Edits to a minibinder against a Jeotgalibaca ribonuclease H-like protein

The target, a 14.7 kDa ribonuclease H-like protein from Jeotgalibaca: MIRVFIDGAANPKKQQSGIGAVLIDNGQQLQLSKSLTDYYDNHETELIALQYVLDYLLESNKQDELIFCHSDSKMLVDAVNKRYSRKENHMKHLNLILTSLKKFSQFYLKWVPERDNRGADQLARVALNK

The starting binder, 85 residues long: NTDNLTDEERVERIQRAILGLPPPPGETAQEVAGDVLHRAIGNRPLIEALLAATEEVLRRHAGDPDVQARGKAIRKAVRTLLREL

Here is the predicted structure of the unmutated complex.
């Protein structure tokens, strides 16, 4: 099974956005940190972080693995589980996410408190300074 | 949320999700299944109970393609959890 932790980060003053992820696959850890070209707010960066990890997993042919994905964003978890967001800019990202998720057989998204997501948070914040 | 449930109640939640029965208010079947499966990590008694219950639902509903699809996905997840003990 693969365990995934995702987080987004934004700095409105610097107009910078980033995402972070930790992937644990059979005891092997992968750390992803990506600075985004455009500015996105905190909520949008959570959606982009999920899409980035789904793209990575598909490119790695991991879509048929048992995957537990963790996020400290209640907005993200609720939007994905309801398959809907009222905000058009969120819905654009969500539609891409939902299309990608159709390719996965055993993907489960779970909310966790921030204290249980510190690795992904740090990676997202590191991306802001690049 | 399955924090306050017994393992027997968690098994029933998985069976209901496979059958396409309504989840608890404020939750989706995917959320309920994910929470039960996550709690089963490293938990042999719960994994074995989930496997037996999933296979029973698959046998009793062999003619229902939606139950078969959902049940086979859950069975695959439970077999992965059993293998990784």
């Amino acid at each position: 099974m693969i365990r995934v932790f995702i987080d987004g980060a934004a700095n409105p003053k610097k107009q910078q956005s980033g995402i972070g992820a930790v992937l644990i696959d059979n005891g092997q850890q992968l750390q992803l940190s990506k600075s985004l070209t455009d500015y996105y707010d905190n909520h949008e960066t959570e959606l982009i972080a999920l899409q980035y990890v789904l793209d990575y997993l598909l490119e790695s042919n991991k879509q048929d693995e048992l995957i537990f994905c963790h996020s400290d964003s209640k907005m993200l978890v609720d939007a994905v589980n309801k398959r809907y967001s009222r905000k058009e800019n969120h819905m654009k990202h969500l539609n891409l996410i939902l299309t990608s998720l159709k390719k996965f057989s055993q993907f489960y998204l779970k909310w966790v408190p921030e204290r249980d997501n510190r690795g992904a948070d740090q990676l997202a914040r590191v991306a802001l300074n690049k | 949320n399955t924090d306050n449930l017994t393992d027997e109640e968690r098994v029933e939640r998985i069976q209901r999700a496979i059958l396409g029965l309504p989840p608890p208010p404020g939750e989706t079947a995917q959320e309920v299944a994910g929470d039960v499966l996550h709690r089963a990590i490293g938990n042999r008694p719960l994994i074995e109970a989930l496997l037996a219950a999933t296979e029973e639902v698959l046998r009793r509903h062999a003619g229902d393609p939606d139950v078969q699809a959902r049940g086979k996905a859950i069975r695959k997840a439970v077999r992965t959890l059993l293998r990784e003990l």

The site on the target combines strand residues Phe68, His70, Phe107, Tyr108 and Lys110 with loop residues Met1, Leu66 and Gln106 and helical Asn81. The binder meets it with helices 2 and 4 and the loops flanking helix 2. All structures and binding outcomes here are computed, not measured. Each design is made from and compared with the baseline, the best binder so far.

1. Q30F+D35N+I41V. Binder Gln30 hydrogen-bonds to the backbone of target Phe107, Asp35 pairs with target Lys110, and Ile41 lies against target Met1 and Phe68. This form is predicted to grip the target far less tightly. Phe30 and Val41 keep their nonpolar contacts, but the hydrogen bond and salt bridge vanish, which probably contributes to the loss.

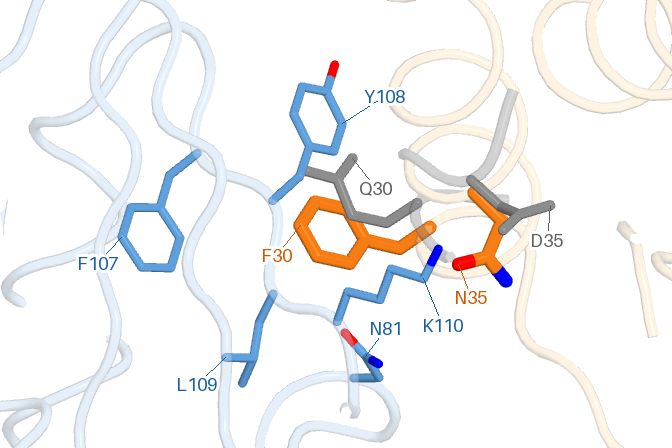
Q30F and D35N near target Phe107, Tyr108 and Lys110, with old side chains gray, new ones orange and target residues blue. In every panel, a dashed line is a polar contact in that particular model; only those that persist from model to model count as bonds in the text.

2. Q30H+E31D+D35E. Along binder helix 2, the original residues bond to target Phe107, Asn81 and Lys110, respectively. The modelled complex is probably looser than the baseline. His30 and Glu35 preserve their bonds, while the shorter Asp31 touches target Asn81 without one. That loss is a doubtful explanation alone, since all three side chains change shape.

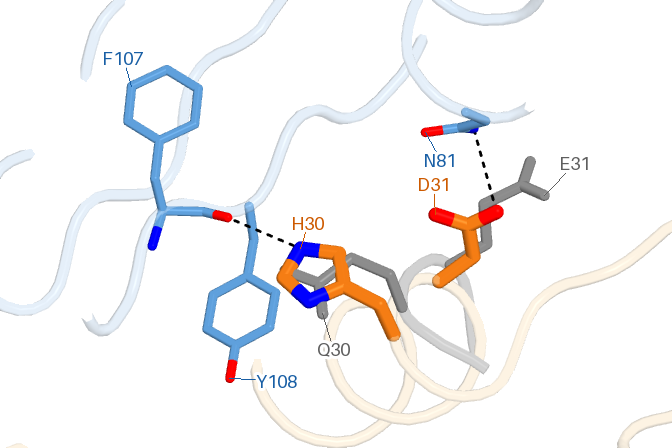
Q30H and E31D near target Asn81, Phe107 and Tyr108.

3. A33K+I41A+A73R. Binder Ala33 and Ala73 graze target Tyr108 and Gln106, respectively, and Ile41 covers target Met1 and Phe68. With these edits, the binder is expected to bind much worse. Arg73 gains contact with target Gln106, but Ala41 disengages, and bonds to target Asn81, His70 and Lys110 disappear. Removing nonpolar bulk from the loop may unsettle the adjoining helix.

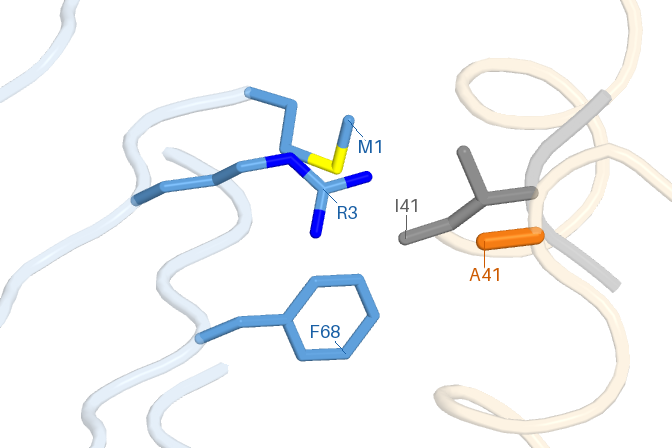
I41A near target Met1, Arg3 and Phe68.

4. E31N+H38F+K76Y. Binder Glu31 and His38 hydrogen-bond to target Asn81 and His70, and Lys76 rests on target Gln106. Predicted binding after these edits is weaker. Phe38 spreads across the target's strands, yet both hydrogen bonds go, as does the salt bridge from binder Asp35. The wider aromatic contact apparently fails to repay the polar losses.

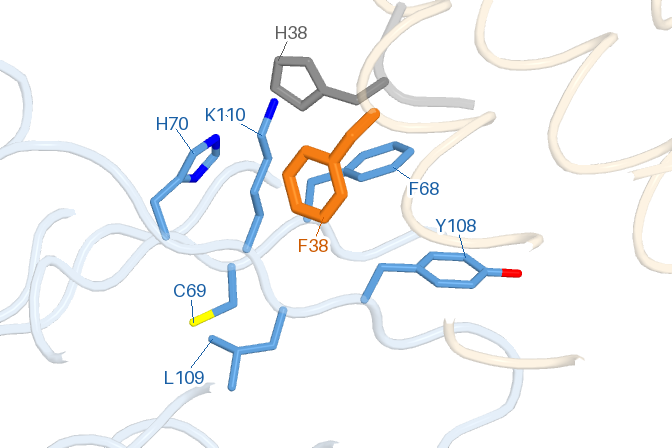
H38F near target Phe68, His70, Tyr108 and Lys110.

5. E31D+I41V+L81H. Binder Glu31 bonds to target Asn81, Ile41 meets target Met1 and Phe68, and Leu81 of helix 4 sits against target Leu66. With the edits in place, computed binding falls sharply. No reliable placement of the binder emerges, so contacts cannot explain the result, though polar histidine may be a poor partner for a leucine.

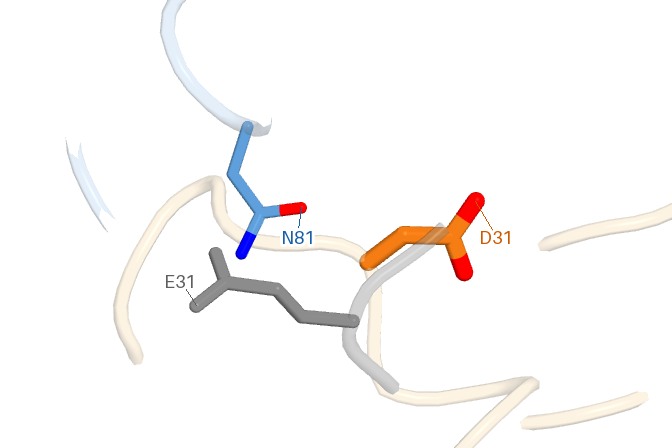
E31D near target Asn81, with the variant laid onto the baseline pose.

6. T28E+A73S+T80K. Binder Thr28 touches target Asn81, Ala73 skims target Gln106, and Thr80 leans on target Leu66. The combination is predicted to destabilize the complex greatly. Glu28 now meets target Lys82, Ser73 bonds to target Gln106, and Lys80 pairs with target Glu65. Binder Glu31 and Ala77 lose their hydrogen bonds, however, suggesting that the new partnerships come at the expense of the original fit.

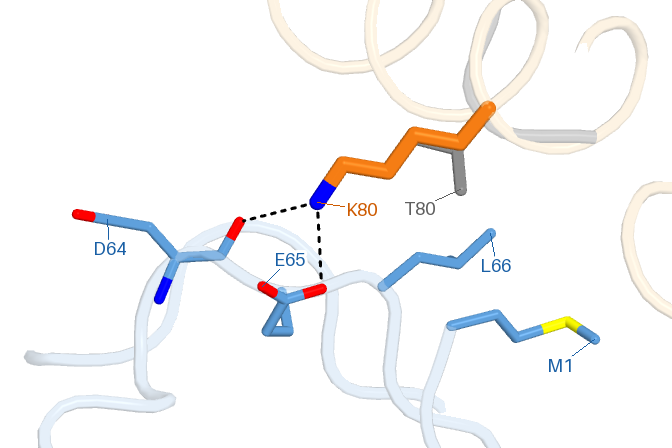
T80K near target Asp64, Glu65 and Leu66.

7. A33E+A73Q+L81Y. The two binder alanines lie at the fringe, by target Tyr108 and Gln106, while Leu81 contacts target Leu66. This form has a much weaker predicted grip. Its position on the target is uncertain, so crowding by three larger side chains is only a conjecture.

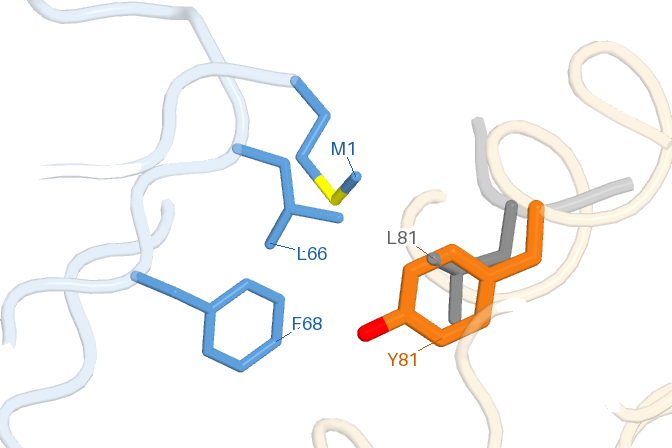
L81Y near target Met1, Leu66 and Phe68.

8. E31A+L37I+E84D. Binder Glu31 bonds to target Asn81, Leu37 nestles against target Phe68 and Tyr108, and Glu84 bonds to the backbone of target Met1. The prediction points to a looser complex than the baseline. Ile37 keeps both aromatic partners, but Ala31 and Asp84 scarcely reach the target, and binder His38 loses its bond to target His70. The missing polar contacts may together account for the decline.

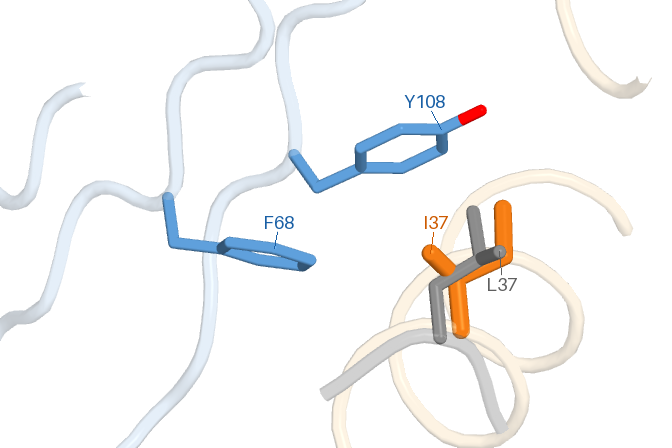
L37I near target Phe68 and Tyr108.

9. V11A+E31D+A73K. Binder Val11, in helix 1, has no lasting target contact; Glu31 bonds to target Asn81, and Ala73 brushes target Gln106. The edited binder is expected to bind worse. Asp31 keeps its bond this time, Lys73 bonds to the backbone of target Ser105, and His38 adds a bond to target Lys110. These contacts do not explain the decline.

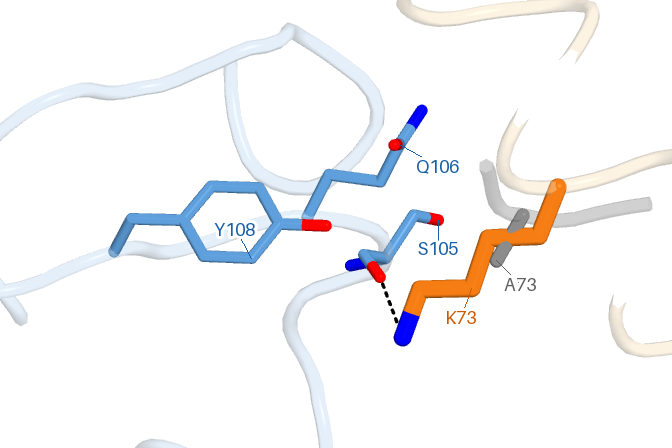
A73K near target Ser105, Gln106 and Tyr108.

10. G34M+I41M+I74M. Binder Gly34 lightly touches target Phe68 and Tyr108, Ile41 covers target Met1 and Phe68, and Ile74 grazes target Tyr108. Modelled binding afterwards is far weaker. No dependable pose is found. One possibility is that glycine lets helix 2 approach the target's rings more closely than methionine allows.

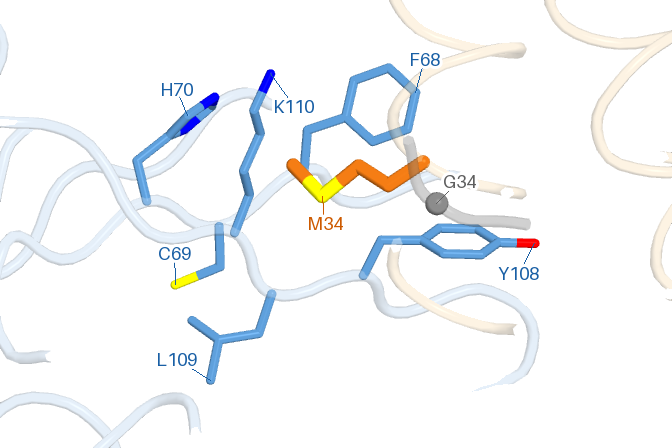
G34M near target Phe68, His70 and Tyr108.

11. L37A+I41S+A73G. Binder Leu37 and Ile41 together cover target Met1, Phe68 and Tyr108, while Ala73 borders target Gln106. With these edits, predicted binding drops steeply. The binder cannot be placed with confidence. Stripping two large nonpolar side chains from this patch is a plausible cause, and glycine may also weaken helix 4.

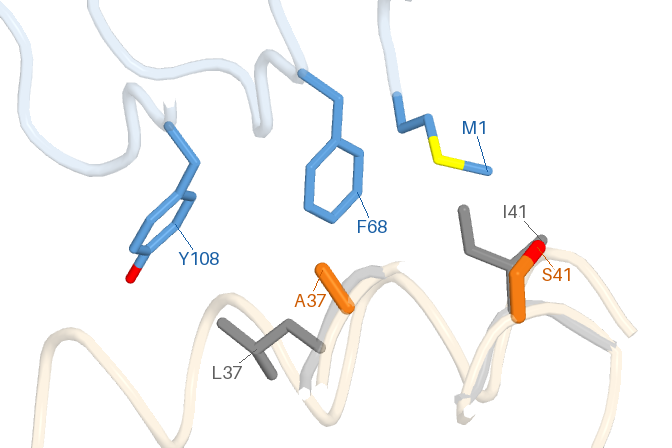
L37A and I41S near target Met1, Phe68 and Tyr108, with the variant laid onto the baseline pose.

12. D35E+K76R+A77I. Binder Asp35 pairs with target Lys110, and Lys76 touches target Gln106; Ala77 meets target Leu66 and shares a backbone hydrogen bond with that same glutamine. The computed outcome is a much less stable complex. Ile77 reaches target Tyr108 but loses the backbone bond, and Glu35 disengages. Because Glu35 keeps its salt bridge in design 2, added bulk on helix 4 may be shifting the binder.

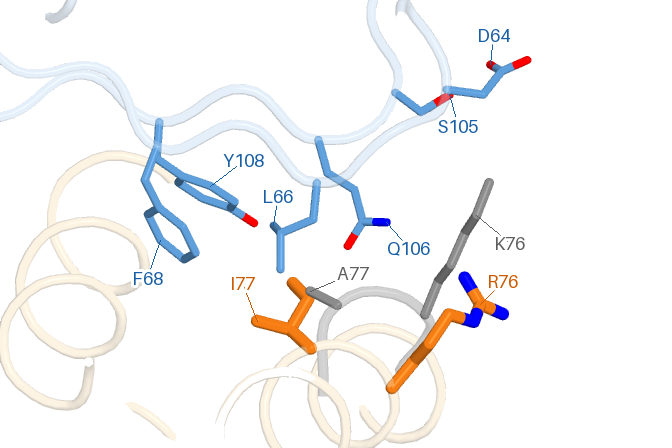
A77I and K76R near target Leu66, Gln106 and Tyr108.

13. E31Y+L37F+H38Q. Binder Glu31 and His38 bond to target Asn81 and His70, and Leu37 contacts target Phe68 and Tyr108. This form is predicted to hold the target far less tightly. All three new residues keep the old neighbors, and only the bond to target Asn81 is lost. The contacts hardly explain so large an effect, though the two new rings may fit awkwardly.

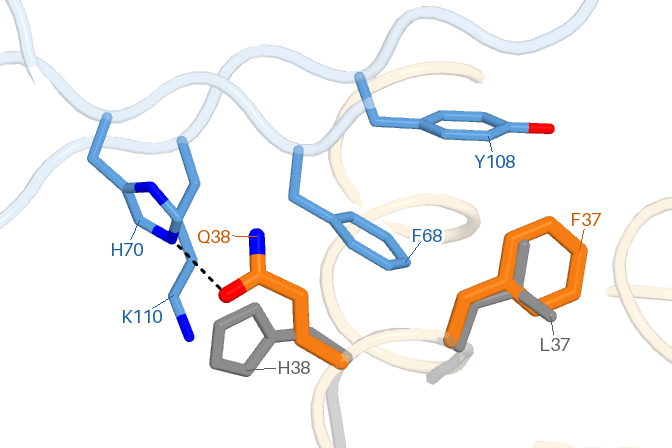
H38Q and L37F near target Phe68, His70, Tyr108 and Lys110.

14. E31Q+H38E+I74M. Binder Glu31 bonds to target Asn81, His38 bonds to target His70 beside Phe68 and Lys110, and Ile74 skims target Tyr108. The modelled complex is probably tighter than the baseline, and all three edits carry forward. Glu38 keeps the bond to target His70 and adds a salt bridge to target Lys110. Gln31 gives up its hydrogen bond, and Met74 stays marginal. Placing a carboxylate beside the lysine is the likeliest benefit, although no design isolates it.

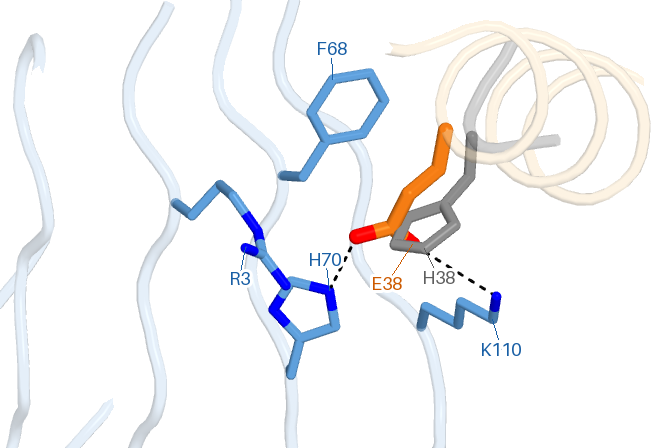
H38E near target Arg3, Phe68, His70 and Lys110.

15. L5Y+D7I+A73L. Binder Leu5 and Asp7, near the amino terminus, make no sustained target contact, and Ala73 just reaches target Gln106. The edited binder is expected to bind better and becomes the baseline. Tyr5 and Ile7 remain off the interface, Leu73 only brushes target Ser105 and Gln106, and binder Ala33 now settles against target Tyr108. A subtle reseating is possible, but the contacts single out no edit.

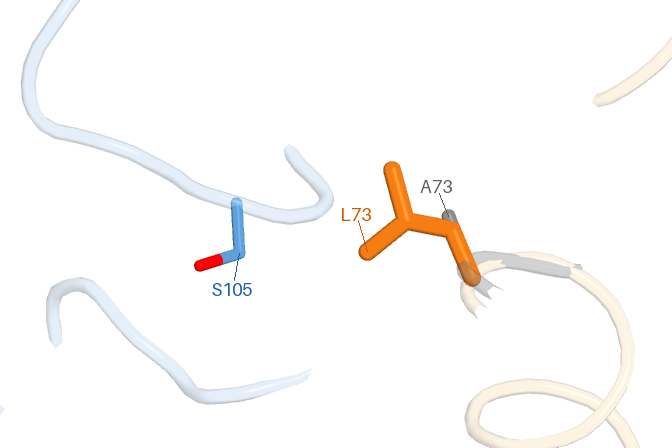
A73L near target Ser105.

16. L37N+L73R+K76R. Binder Leu37 lies against target Phe68 and Tyr108, while Leu73 and Lys76 make glancing contacts around target Gln106. Predicted binding after these edits is much weaker. The binder adopts a different pose, in which none of the three new residues holds a target contact. Polar asparagine probably suits the aromatic patch poorly, though the arginines may share responsibility.

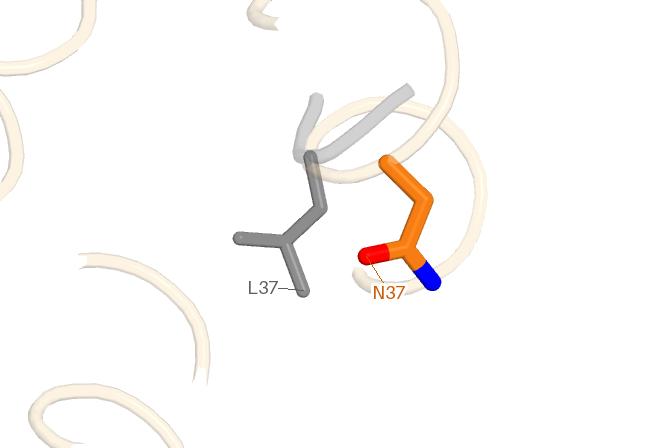
L37N, with the baseline binder laid onto the new pose and no target residue near enough to draw.

The best binder overall is design 15, which carries L5Y+D7I+E31Q+H38E+A73L+I74M and is predicted to bind far better than the start, with a confidently modelled interface.

Its sequence: NTDNYTIEERVERIQRAILGLPPPPGETAQQVAGDVLERAIGNRPLIEALLAATEEVLRRHAGDPDVQARGKLMRKAVRTLLREL

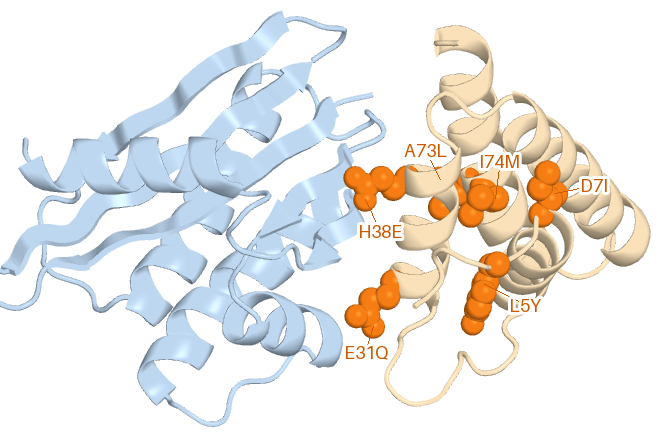
The whole final complex, with the target pale blue, the binder pale orange and side chains that differ from the start as orange spheres.

The predictions favor an aliphatic core: binder Leu37 and Ile41 over target Met1, Phe68 and Tyr108, with small Ala77, Thr80 and Leu81 around target Leu66. Beside it they favor acids at binder positions 35 and 38, both pairing with target Lys110 and the latter also bonding to target His70. Binder Gln30 and Glu84 supply polar groups that reach the target backbone, whereas the hydrogen bond from position 31 appears dispensable.

Since edits always come in threes, what to avoid at any one position remains an inference. The predictions disfavor designs that shrink binder Leu37 or Ile41 or make them polar, put rings at positions 37 or 81, add bulk at 34 or 77, or remove the charge at 35. They also tend to disfavor new contacts gained at the cost of several established polar bonds.